# Mutating a nanobody against a Coxiellaceae STAS domain-containing protein

The starting design was a 124-residue nanobody (VHH) that sat with its CDR3 loop along a strand of the target, a STAS domain-containing protein from Coxiellaceae, and its CDR2 loop against a nearby helix. All structures and binding changes were computed, and none was confirmed by measurement.

Target sequence: MTSNVFKVSGAITFETALALRKRGDRWIEKEKDILVDFQAVDQCNSAGLAVMTAWLRKAKRLNKSIGFIKIPSSLRVIAAVCGMTEILGIE

Starting design: QVQLVESGGGLVQAGGSLKVSCAASGRPVSSLAMAWFRQAPGKEREFVSGINLWGNTNYADSVKGRFTISRDNTKNTVSLQMDSLKPEDTAVYYCAASGPSIFGGRTPRFYAYWGQGTQVTVSS

Predicted structure:
């Protein structure tokens, strides 16, 4: 059985976002349920929101389940400033 | 912040029907991914049916075609209509709701809020 936890690590920036997005896309295509774990992310900016939004759109399109855990506080702040907390389900 | 209370369980003959309901408070059910799980004695809690945040429904293979999940935004409830019941459906049925950033899932780890459960017993 394949794991349903997709662990993200390192920096999420515009330079790394496309490769990260493609990795997550393959997980969404393969699995029915996906938890994306941000615990090992050490730096991120608004590229993180773009990647998360793209994954949500893909999961919705494919009728897959997805969740985000351990979201970095910096990303939560950016989501609030950008008015994206409701779309991403962030408190 | 979210409280869930199940109702509607009981004893029913094999081949019969039963509807269980889950009343939610604290947040609208339209803003939560909601699911029913069940647990028979000595067994692990298993997914039965769910409605994800986008309104799409999912069913375990063992209940497809027999069970129907529905949501009533006015009453703030989620219900499970169970038809063609079998003795194997005997279990405690639990309502579950997602926490933040969770858009659905088929395992208990996706859900932060749980009801007390309601017993469904199907006699042969």
């Amino acid at each position: 059985m394949t794991s349903n936890v997709f662990k993200v690590s390192g920096a999420i920036t515009f330079e790394t976002a496309l490769a990260l997005r493609k990795r997550g896309d393959r997980w969404i295509e393969k699995e029915k349920d996906i938890l994306v774990d941000f615990q090992a992310v050490d730096q991120c900016n608004s590229a993180g929101l773009a990647v998360m939004t793209a994954w949500l759109r893909k999961a919705k399109r494919l009728n897959k389940s997805i969740g985000f855990i351990k979201i970095p506080s910096s990303l939560r702040v950016i989501a609030a400033v950008c008015g994206m907390t409701e779309i991403l389900g962030i408190e | 912040q979210v409280q869930l209370v199940e109702s509607g369980g009981g004893l029913v003959q094999a081949g019969g029907s039963l509807k269980v309901s889950c009343a939610a408070s604290g947040r609208p059910v339209s803003s939560l991914a909601m699911a029913w799980f069940r647990q028979a004695p000595g067994k692990e809690r298993e997914f039965v049916s769910g409605i994800n945040l986008w309104g799409n429904t999912n069913y375990a293979d063992s209940v497809k075609g027999r069970f129907t999940i529905s949501r009533d935004n006015t009453k703030n409830t989620v219900s499970l209509q169970m038809d063609s019941l079998k003795p194997e459906d005997t279990a405690v049925y639990y309502c579950a709701a997602s926490g933040p950033s969770i858009f659905g899932g088929r395992t208990p780890r996706f859900y932060a809020y749980w009801g007390q459960g309601t017993q469904v017993t199907v006699s042969s």

Numbering runs sequentially along each chain and follows no antibody scheme. In CDR3, Ser101 formed backbone hydrogen bonds with target Phe68 and Gly89, as did Phe103 with target Ile66. The Phe103 ring lay among target Leu56, Ile66, Phe68 and Leu88. Binder Gly105, Arg106, Arg109 and Phe110 covered target Ser65 and the strand from Asp33 to Leu35. In CDR2, Trp54 rested on target Leu56, Ala59 and Lys60.

Each step mutated the working design, meaning the best design up to that point, and was compared with it.

## 1. Positions 105 and 110

With glycine 105 to lysine and phenylalanine 110 to leucine, the nanobody seemed in the prediction to bind far less strongly, and both mutations were dropped. The Gly105 backbone had hydrogen-bonded to target Ser65, while Phe110 had covered target Asp33, Ile34 and Leu35. The variant could not be placed reliably. Crowding by lysine or loss of the ring's packing could each have been responsible.

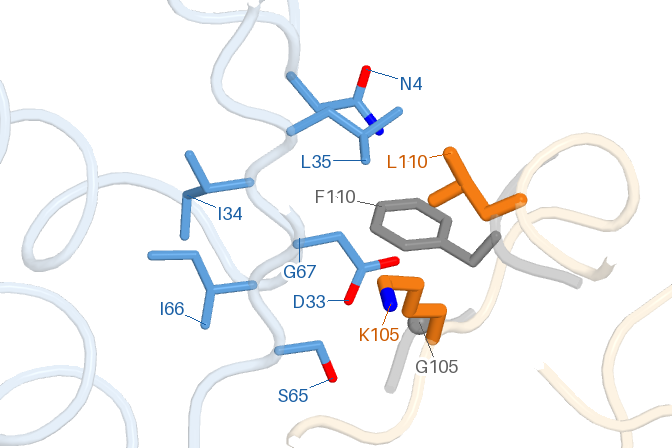
Glycine 105 to lysine and phenylalanine 110 to leucine are laid onto the earlier pose, with old side chains gray, new ones orange and target residues, including Asp33, Leu35 and Ser65, blue. Here and below, any dashes link polar atoms that lie close in one sampled model; the discussion ignores those that don't recur across predictions.

## 2. Position 103

After phenylalanine 103 to methionine, the predicted grip was far looser, so phenylalanine stayed. Its ring had occupied the hydrophobic pocket between target Leu56, Ile66, Phe68 and Leu88, and no dependable binding arrangement emerged without it. Methionine is also nonpolar but is slimmer and more flexible, suggesting that the pocket required a particular shape as well.

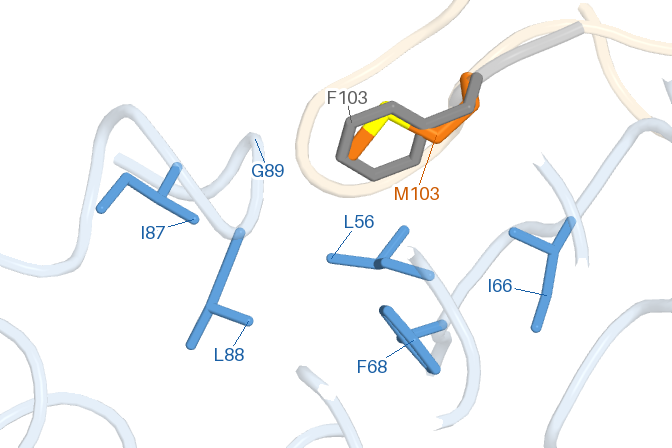
Phenylalanine 103 to methionine is shown with target Leu56, Ile66, Phe68 and Leu88.

## 3. Positions 105 and 106

Glycine 105 to serine with arginine 106 to glycine gave a binder computed as likely to be far looser, and it was discarded. The original residues had bonded through their backbones to target Ser65 and Asp33, respectively. Removing arginine eliminated a positive charge near target Lys32, but also a side chain resting on Asp33. The variant's placement was uncertain, and neither mutation could be singled out.

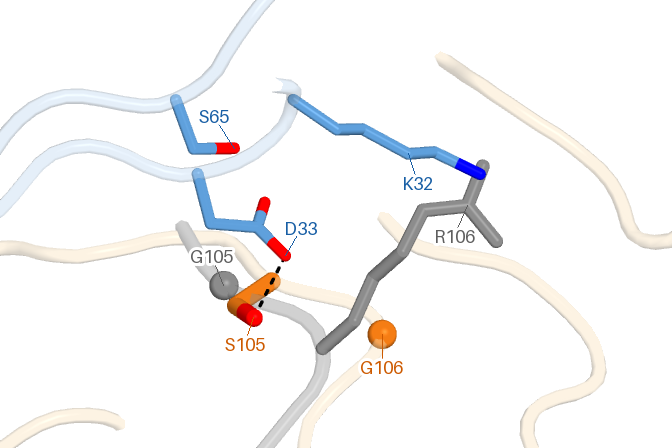
Glycine 105 to serine and arginine 106 to glycine appear beside target Lys32, Asp33 and Ser65.

## 4. Positions 102 and 110

If given isoleucine 102 to threonine and phenylalanine 110 to tyrosine, the nanobody was expected to bind far less strongly, so neither was kept. Ile102 had lain against target Gly67, and Phe110 against target Asp33 through Leu35. No convincing complex was obtained. Each mutation put a hydroxyl on a nonpolar packing residue, where it may have been costly to bury.

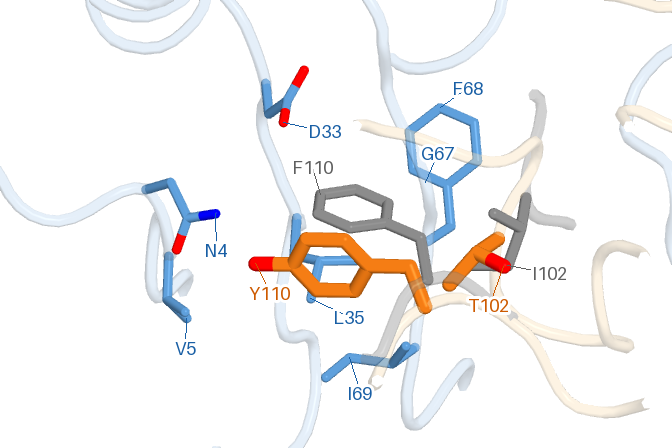
Isoleucine 102 to threonine and phenylalanine 110 to tyrosine are overlaid on the earlier pose near target Asp33, Leu35 and Gly67.

## 5. Positions 52 and 101

For predicted binding, asparagine 52 to lysine with serine 101 to glycine was strongly detrimental and was rejected. Asn52 had only grazed target Asn63, whereas Ser101 had hydrogen-bonded to target Phe68 and Gly89. The variant had no well-defined position. Glycine removed the serine hydroxyl and may have loosened the backbone pairing, although the lysine could also have contributed.

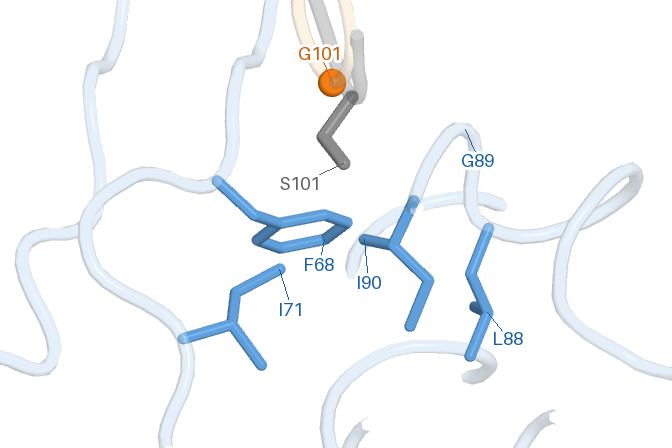
Serine 101 to glycine is shown with target Phe68, Leu88 and Gly89.

## 6. Positions 32 and 53

With leucine 32 to histidine and leucine 53 to valine, the modelled nanobody appeared to bind far more strongly, and it became the working design. Neither position, in CDR1 and CDR2 respectively, touched the target consistently before or after, so contacts did not explain the gain. An indirect effect on loop shape was possible, from either mutation or both.

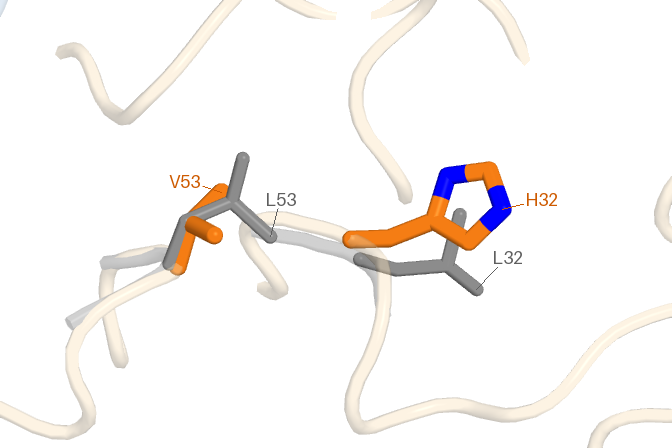
Leucine 32 to histidine and leucine 53 to valine are shown with no target residue close enough to draw.

## 7. Position 56

Asparagine 56 to glutamine tightened the predicted grip and was carried forward. In the working design, this CDR2 asparagine had only brushed target Asn63. Glutamine settled against that residue and hydrogen-bonded to the backbone of target Lys60, while binder Asn58 gained a hydrogen bond to Asn63. The extra methylene probably brought the amide within reach of the helix.

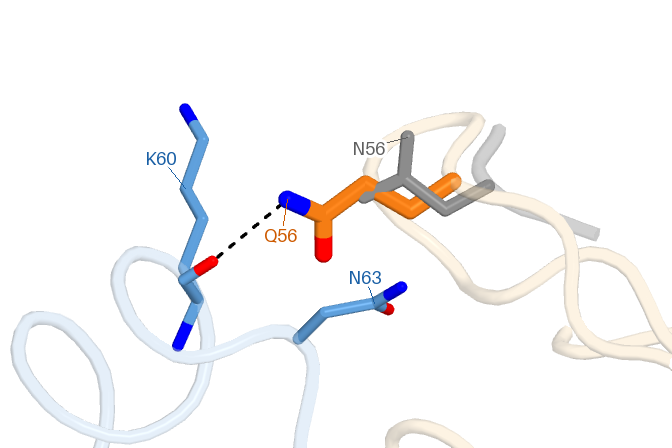
Asparagine 56 to glutamine appears beside target Lys60 and Asn63.

## 8. Position 105

Glycine 105 to threonine was computed as likely to loosen binding and was not adopted. Hydrogen bonds to target Ser3 and Asp33 replaced the backbone bond to target Ser65. Binder Gly104 paired with target Ile66, and Phe110 traded target Asp33 for Ile69, while Trp54 and Arg109 lost their packing against target Ala59 and Leu35, respectively. Making room for a side chain apparently cost more than the new bonds returned.

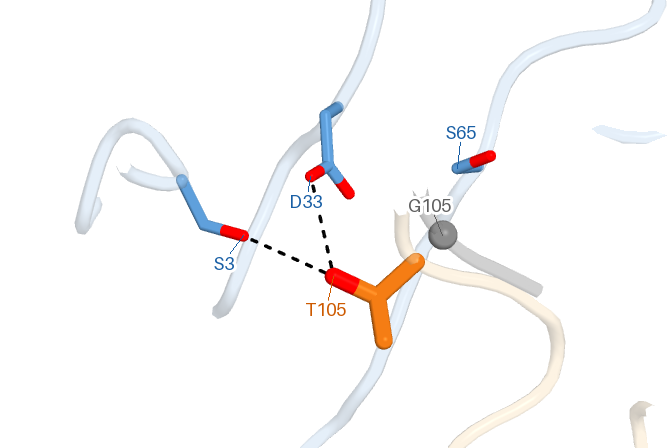
Glycine 105 to threonine is shown with target Ser3, Asp33 and Ser65.

## 9. Positions 56 and 103

If it carried glutamine 56 to leucine and phenylalanine 103 to tyrosine, the nanobody was predicted to bind far less strongly, and the pair was set aside. Leucine still touched target Asn63 but lacked the amide that had bonded to target Lys60. Tyr103 hydrogen-bonded to the target backbone at Ile87, Leu88 and Gly89 but no longer packed against Leu88. Binder Ser101 lost its side-chain bonds to that same stretch, suggesting competition between the hydroxyls.

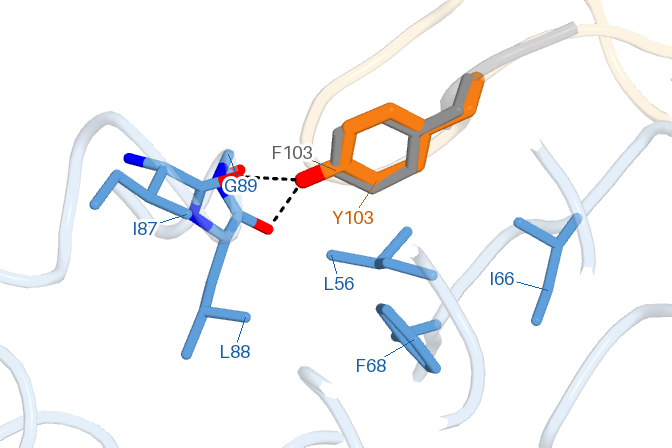
Phenylalanine 103 to tyrosine appears among target Phe68, Ile87, Leu88 and Gly89.

## 10. Position 105

Glycine 105 to leucine was highly detrimental to computed binding, and glycine was retained. Where glycine had held its backbone against target Ser65, the leucine variant yielded no trustworthy pose. As with threonine, the loop plausibly lacked room for a side chain or needed a backbone shape that favors glycine.

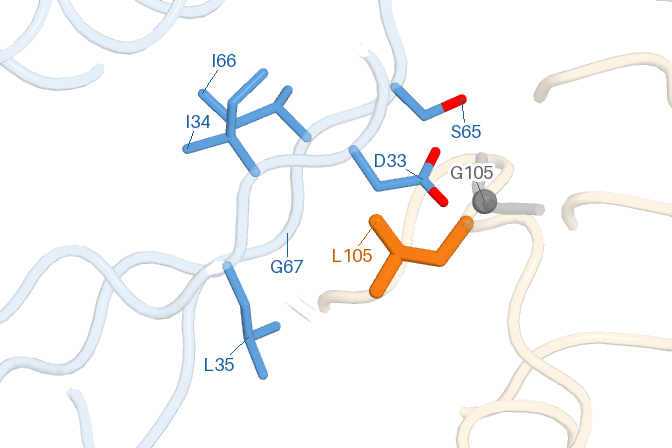
Glycine 105 to leucine is shown near target Asp33, Leu35 and Ser65.

## 11. Positions 52 and 105

The variant combining asparagine 52 to serine and glycine 105 to valine seemed, as modelled, to bind far less strongly and was dropped. Ser52 lost the faint contact with target Asn63. Val105 leaned on target Asp33 and Leu35, and the bond to target Ser65 passed to binder Gly104. Among other shifts, binder Trp54 left target Ala59 and Ser101 lost its bond to target Leu88. This resembled the disturbance seen with threonine, although valine's effect was not isolated.

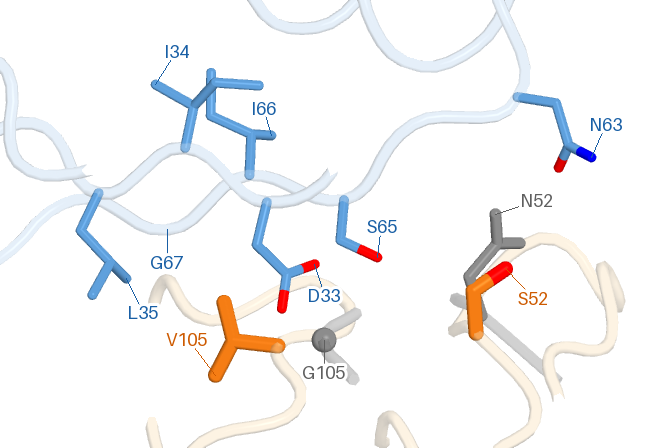
Asparagine 52 to serine and glycine 105 to valine appear with target Asp33, Leu35, Asn63 and Ser65.

## 12. Positions 100 and 109

Proline 100 to alanine with arginine 109 to phenylalanine left the predicted grip far looser, and neither was retained. Ala100 still met target Glu91, and Phe109 still met target Leu35. Elsewhere, binder Trp54 lost target Ala59, and the Ser101 side chain lost its bonds to target Leu88 and Gly89. Proline's rigidity may have positioned the neighboring serine, but the two mutations were not separated.

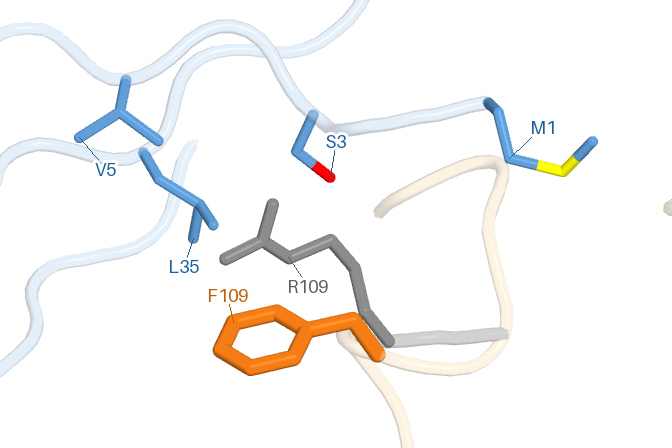
Arginine 109 to phenylalanine is shown with target Met1, Ser3, Val5 and Leu35.

## 13. Position 109

Arginine 109 to asparagine gave a binder computed as likely on par with the working design, which stayed unchanged. The shorter side chain only skimmed target Leu35, where arginine had packed, and binder Asn58 lost its bond to target Asn63. Neither contact therefore appeared essential.

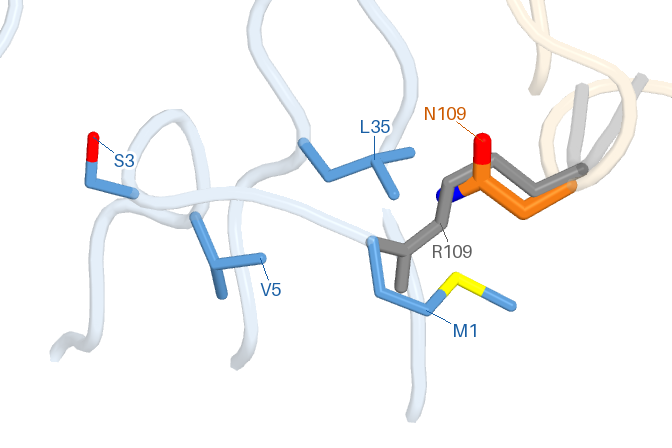
Arginine 109 to asparagine appears near target Met1, Ser3, Val5 and Leu35.

## 14. Position 100

If mutated from proline 100 to asparagine, the nanobody was expected to bind far less strongly, so proline remained. Packing against target Glu91 gave way to glancing contacts with it and with target Phe68, Ile69 and Gly89. Binder Arg109 gained a hydrogen bond to target Asn4, but Trp54 and Asn58 lost target Ala59 and Asn63, respectively. This supported the idea that proline held CDR3 in a suitable shape.

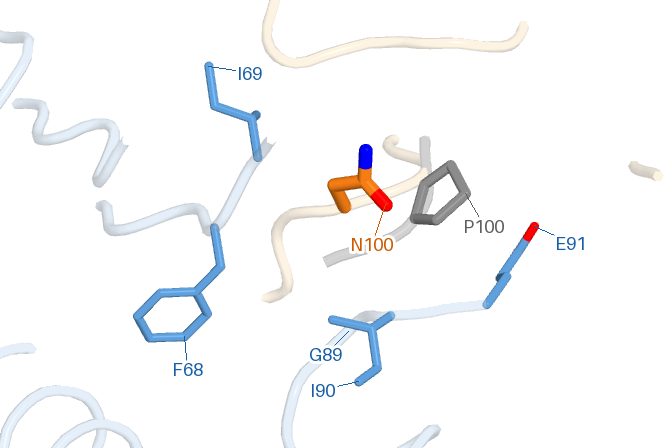
Proline 100 to asparagine is shown with target Phe68, Ile69, Gly89 and Glu91.

## 15. Position 102

For modelled binding, isoleucine 102 to tryptophan was severely detrimental and was rejected. Isoleucine had fitted over target Gly67, between the backbone pairings made by binder Ser101 and Phe103. The variant could not be positioned with confidence. The indole ring was perhaps too large to let the two backbones stay close.

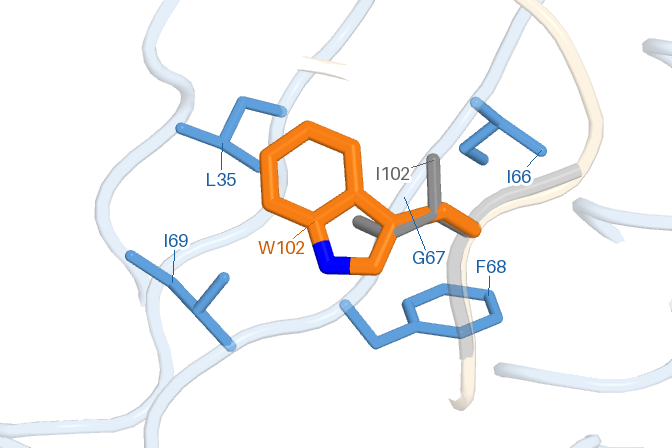
Isoleucine 102 to tryptophan appears beside target Leu35, Gly67 and Ile69.

## 16. Positions 56 and 109

With glutamine 56 to asparagine and arginine 109 to glutamine, predicted binding appeared weaker, and both were discarded. Asn56 kept its packing against target Asn63 and hydrogen-bonded to it, but no longer reached the target Lys60 backbone. Gln109 stayed on target Leu35 and added a bond to target Asn4. Given step 7, the shorter side chain at 56 was the likelier cause.

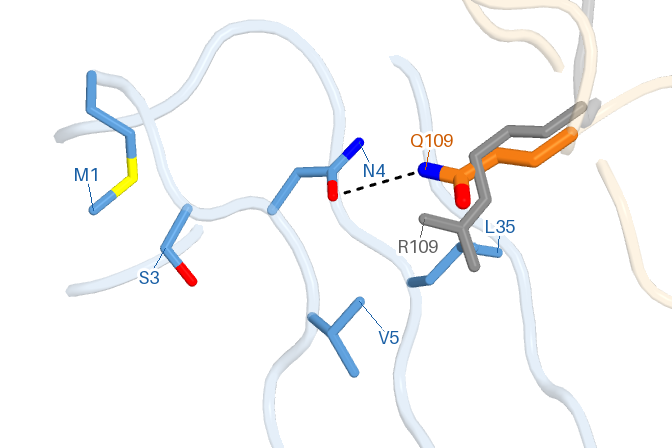
Arginine 109 to glutamine is shown with target Asn4, Val5 and Leu35.

## 17. Position 103

Phenylalanine 103 to tryptophan loosened the computed grip and was not kept. Tryptophan preserved the pocket contacts and the backbone pairing with target Ile66, and it also touched target Gly67. Binder Asn58 lost its bond to target Asn63, but that loss had been tolerated in step 13. The contacts thus offered no clear explanation, though the larger ring may have fitted less comfortably.

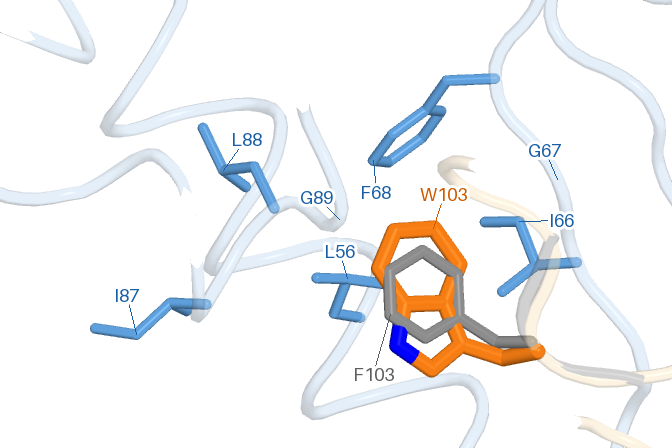
Phenylalanine 103 to tryptophan appears among target Leu56, Ile66, Gly67, Phe68 and Leu88.

## 18. Position 103

Phenylalanine 103 to tyrosine, on its own, was predicted as likely to bind far more loosely and was dropped. The ring kept its pocket contacts and its hydroxyl bonded to the backbone of target Leu88. Binder Ser101 exchanged its side-chain bonds to target Leu88 and Gly89 for a bond to Phe68, and Trp54 lost target Ala59. As in step 9, the added hydroxyl seemed to displace that of Ser101.

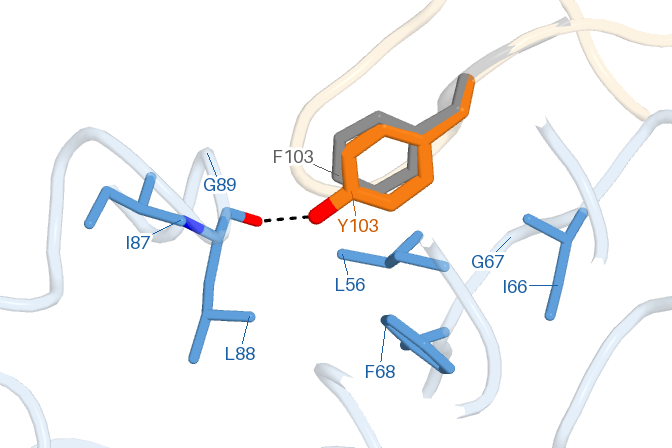
Phenylalanine 103 to tyrosine is shown with target Leu56, Phe68, Leu88 and Gly89.

## 19. Positions 106 and 109

If given arginine 106 to asparagine and arginine 109 to tryptophan, the nanobody was expected to bind less strongly, and neither was adopted. Asn106 kept the backbone bond to target Asp33 and removed the like charge near target Lys32, but gave up packing against both. Trp109 reached target Val5 as well as Leu35, while binder Asn58 lost its bond to target Asn63. Charge relief and a broader ring apparently did not offset the losses.

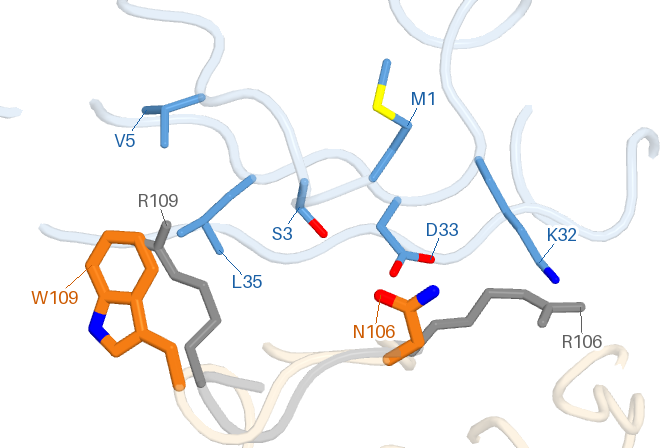
Arginine 106 to asparagine and arginine 109 to tryptophan appear with target Val5, Lys32, Asp33 and Leu35.

## The final design and what the target favors

The best design was that of step 7, carrying leucine 32 to histidine, leucine 53 to valine and asparagine 56 to glutamine.

Final design: QVQLVESGGGLVQAGGSLKVSCAASGRPVSSHAMAWFRQAPGKEREFVSGINVWGQTNYADSVKGRFTISRDNTKNTVSLQMDSLKPEDTAVYYCAASGPSIFGGRTPRFYAYWGQGTQVTVSS

It was predicted to bind far more strongly than the start. Its confidently modelled interface preserved the original CDR3 contacts and included the new CDR2 hydrogen bonds, a bond from binder Ser101 to the target Leu88 backbone, and a salt bridge from binder Arg27 to target Glu91.

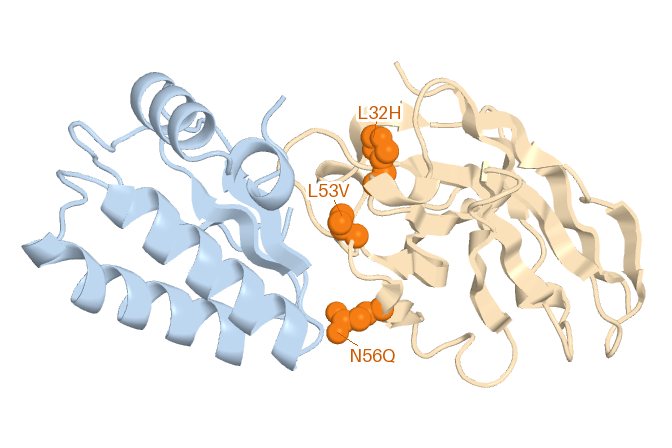
The final complex is shown with the target pale blue, the binder pale orange and the side chains that differ from the start as orange spheres.

The predictions favored a CDR3 lying closely along the target strand from Ile66 to Phe68. That meant a rigid proline at binder position 100, a small hydroxyl at 101, a moderately sized nonpolar side chain at 102, phenylalanine in the hydrophobic pocket at 103, and glycine at 105. Arg106 and Phe110 also seemed worth keeping, although they, like Ser101, were changed only in pairs. Position 109 tolerated asparagine.

Outside CDR3, the predictions favored an amide at 56 long enough to reach the target Lys60 backbone, along with the His32 and Val53 pair. Binder Trp54 covered the target helix but was never varied. They argued against any side chain tried at 105, a hydroxyl, larger ring or flexible chain at 103, extra bulk at 102, and loss of the proline. New contacts did not improve predicted binding when they came at the expense of this close fit.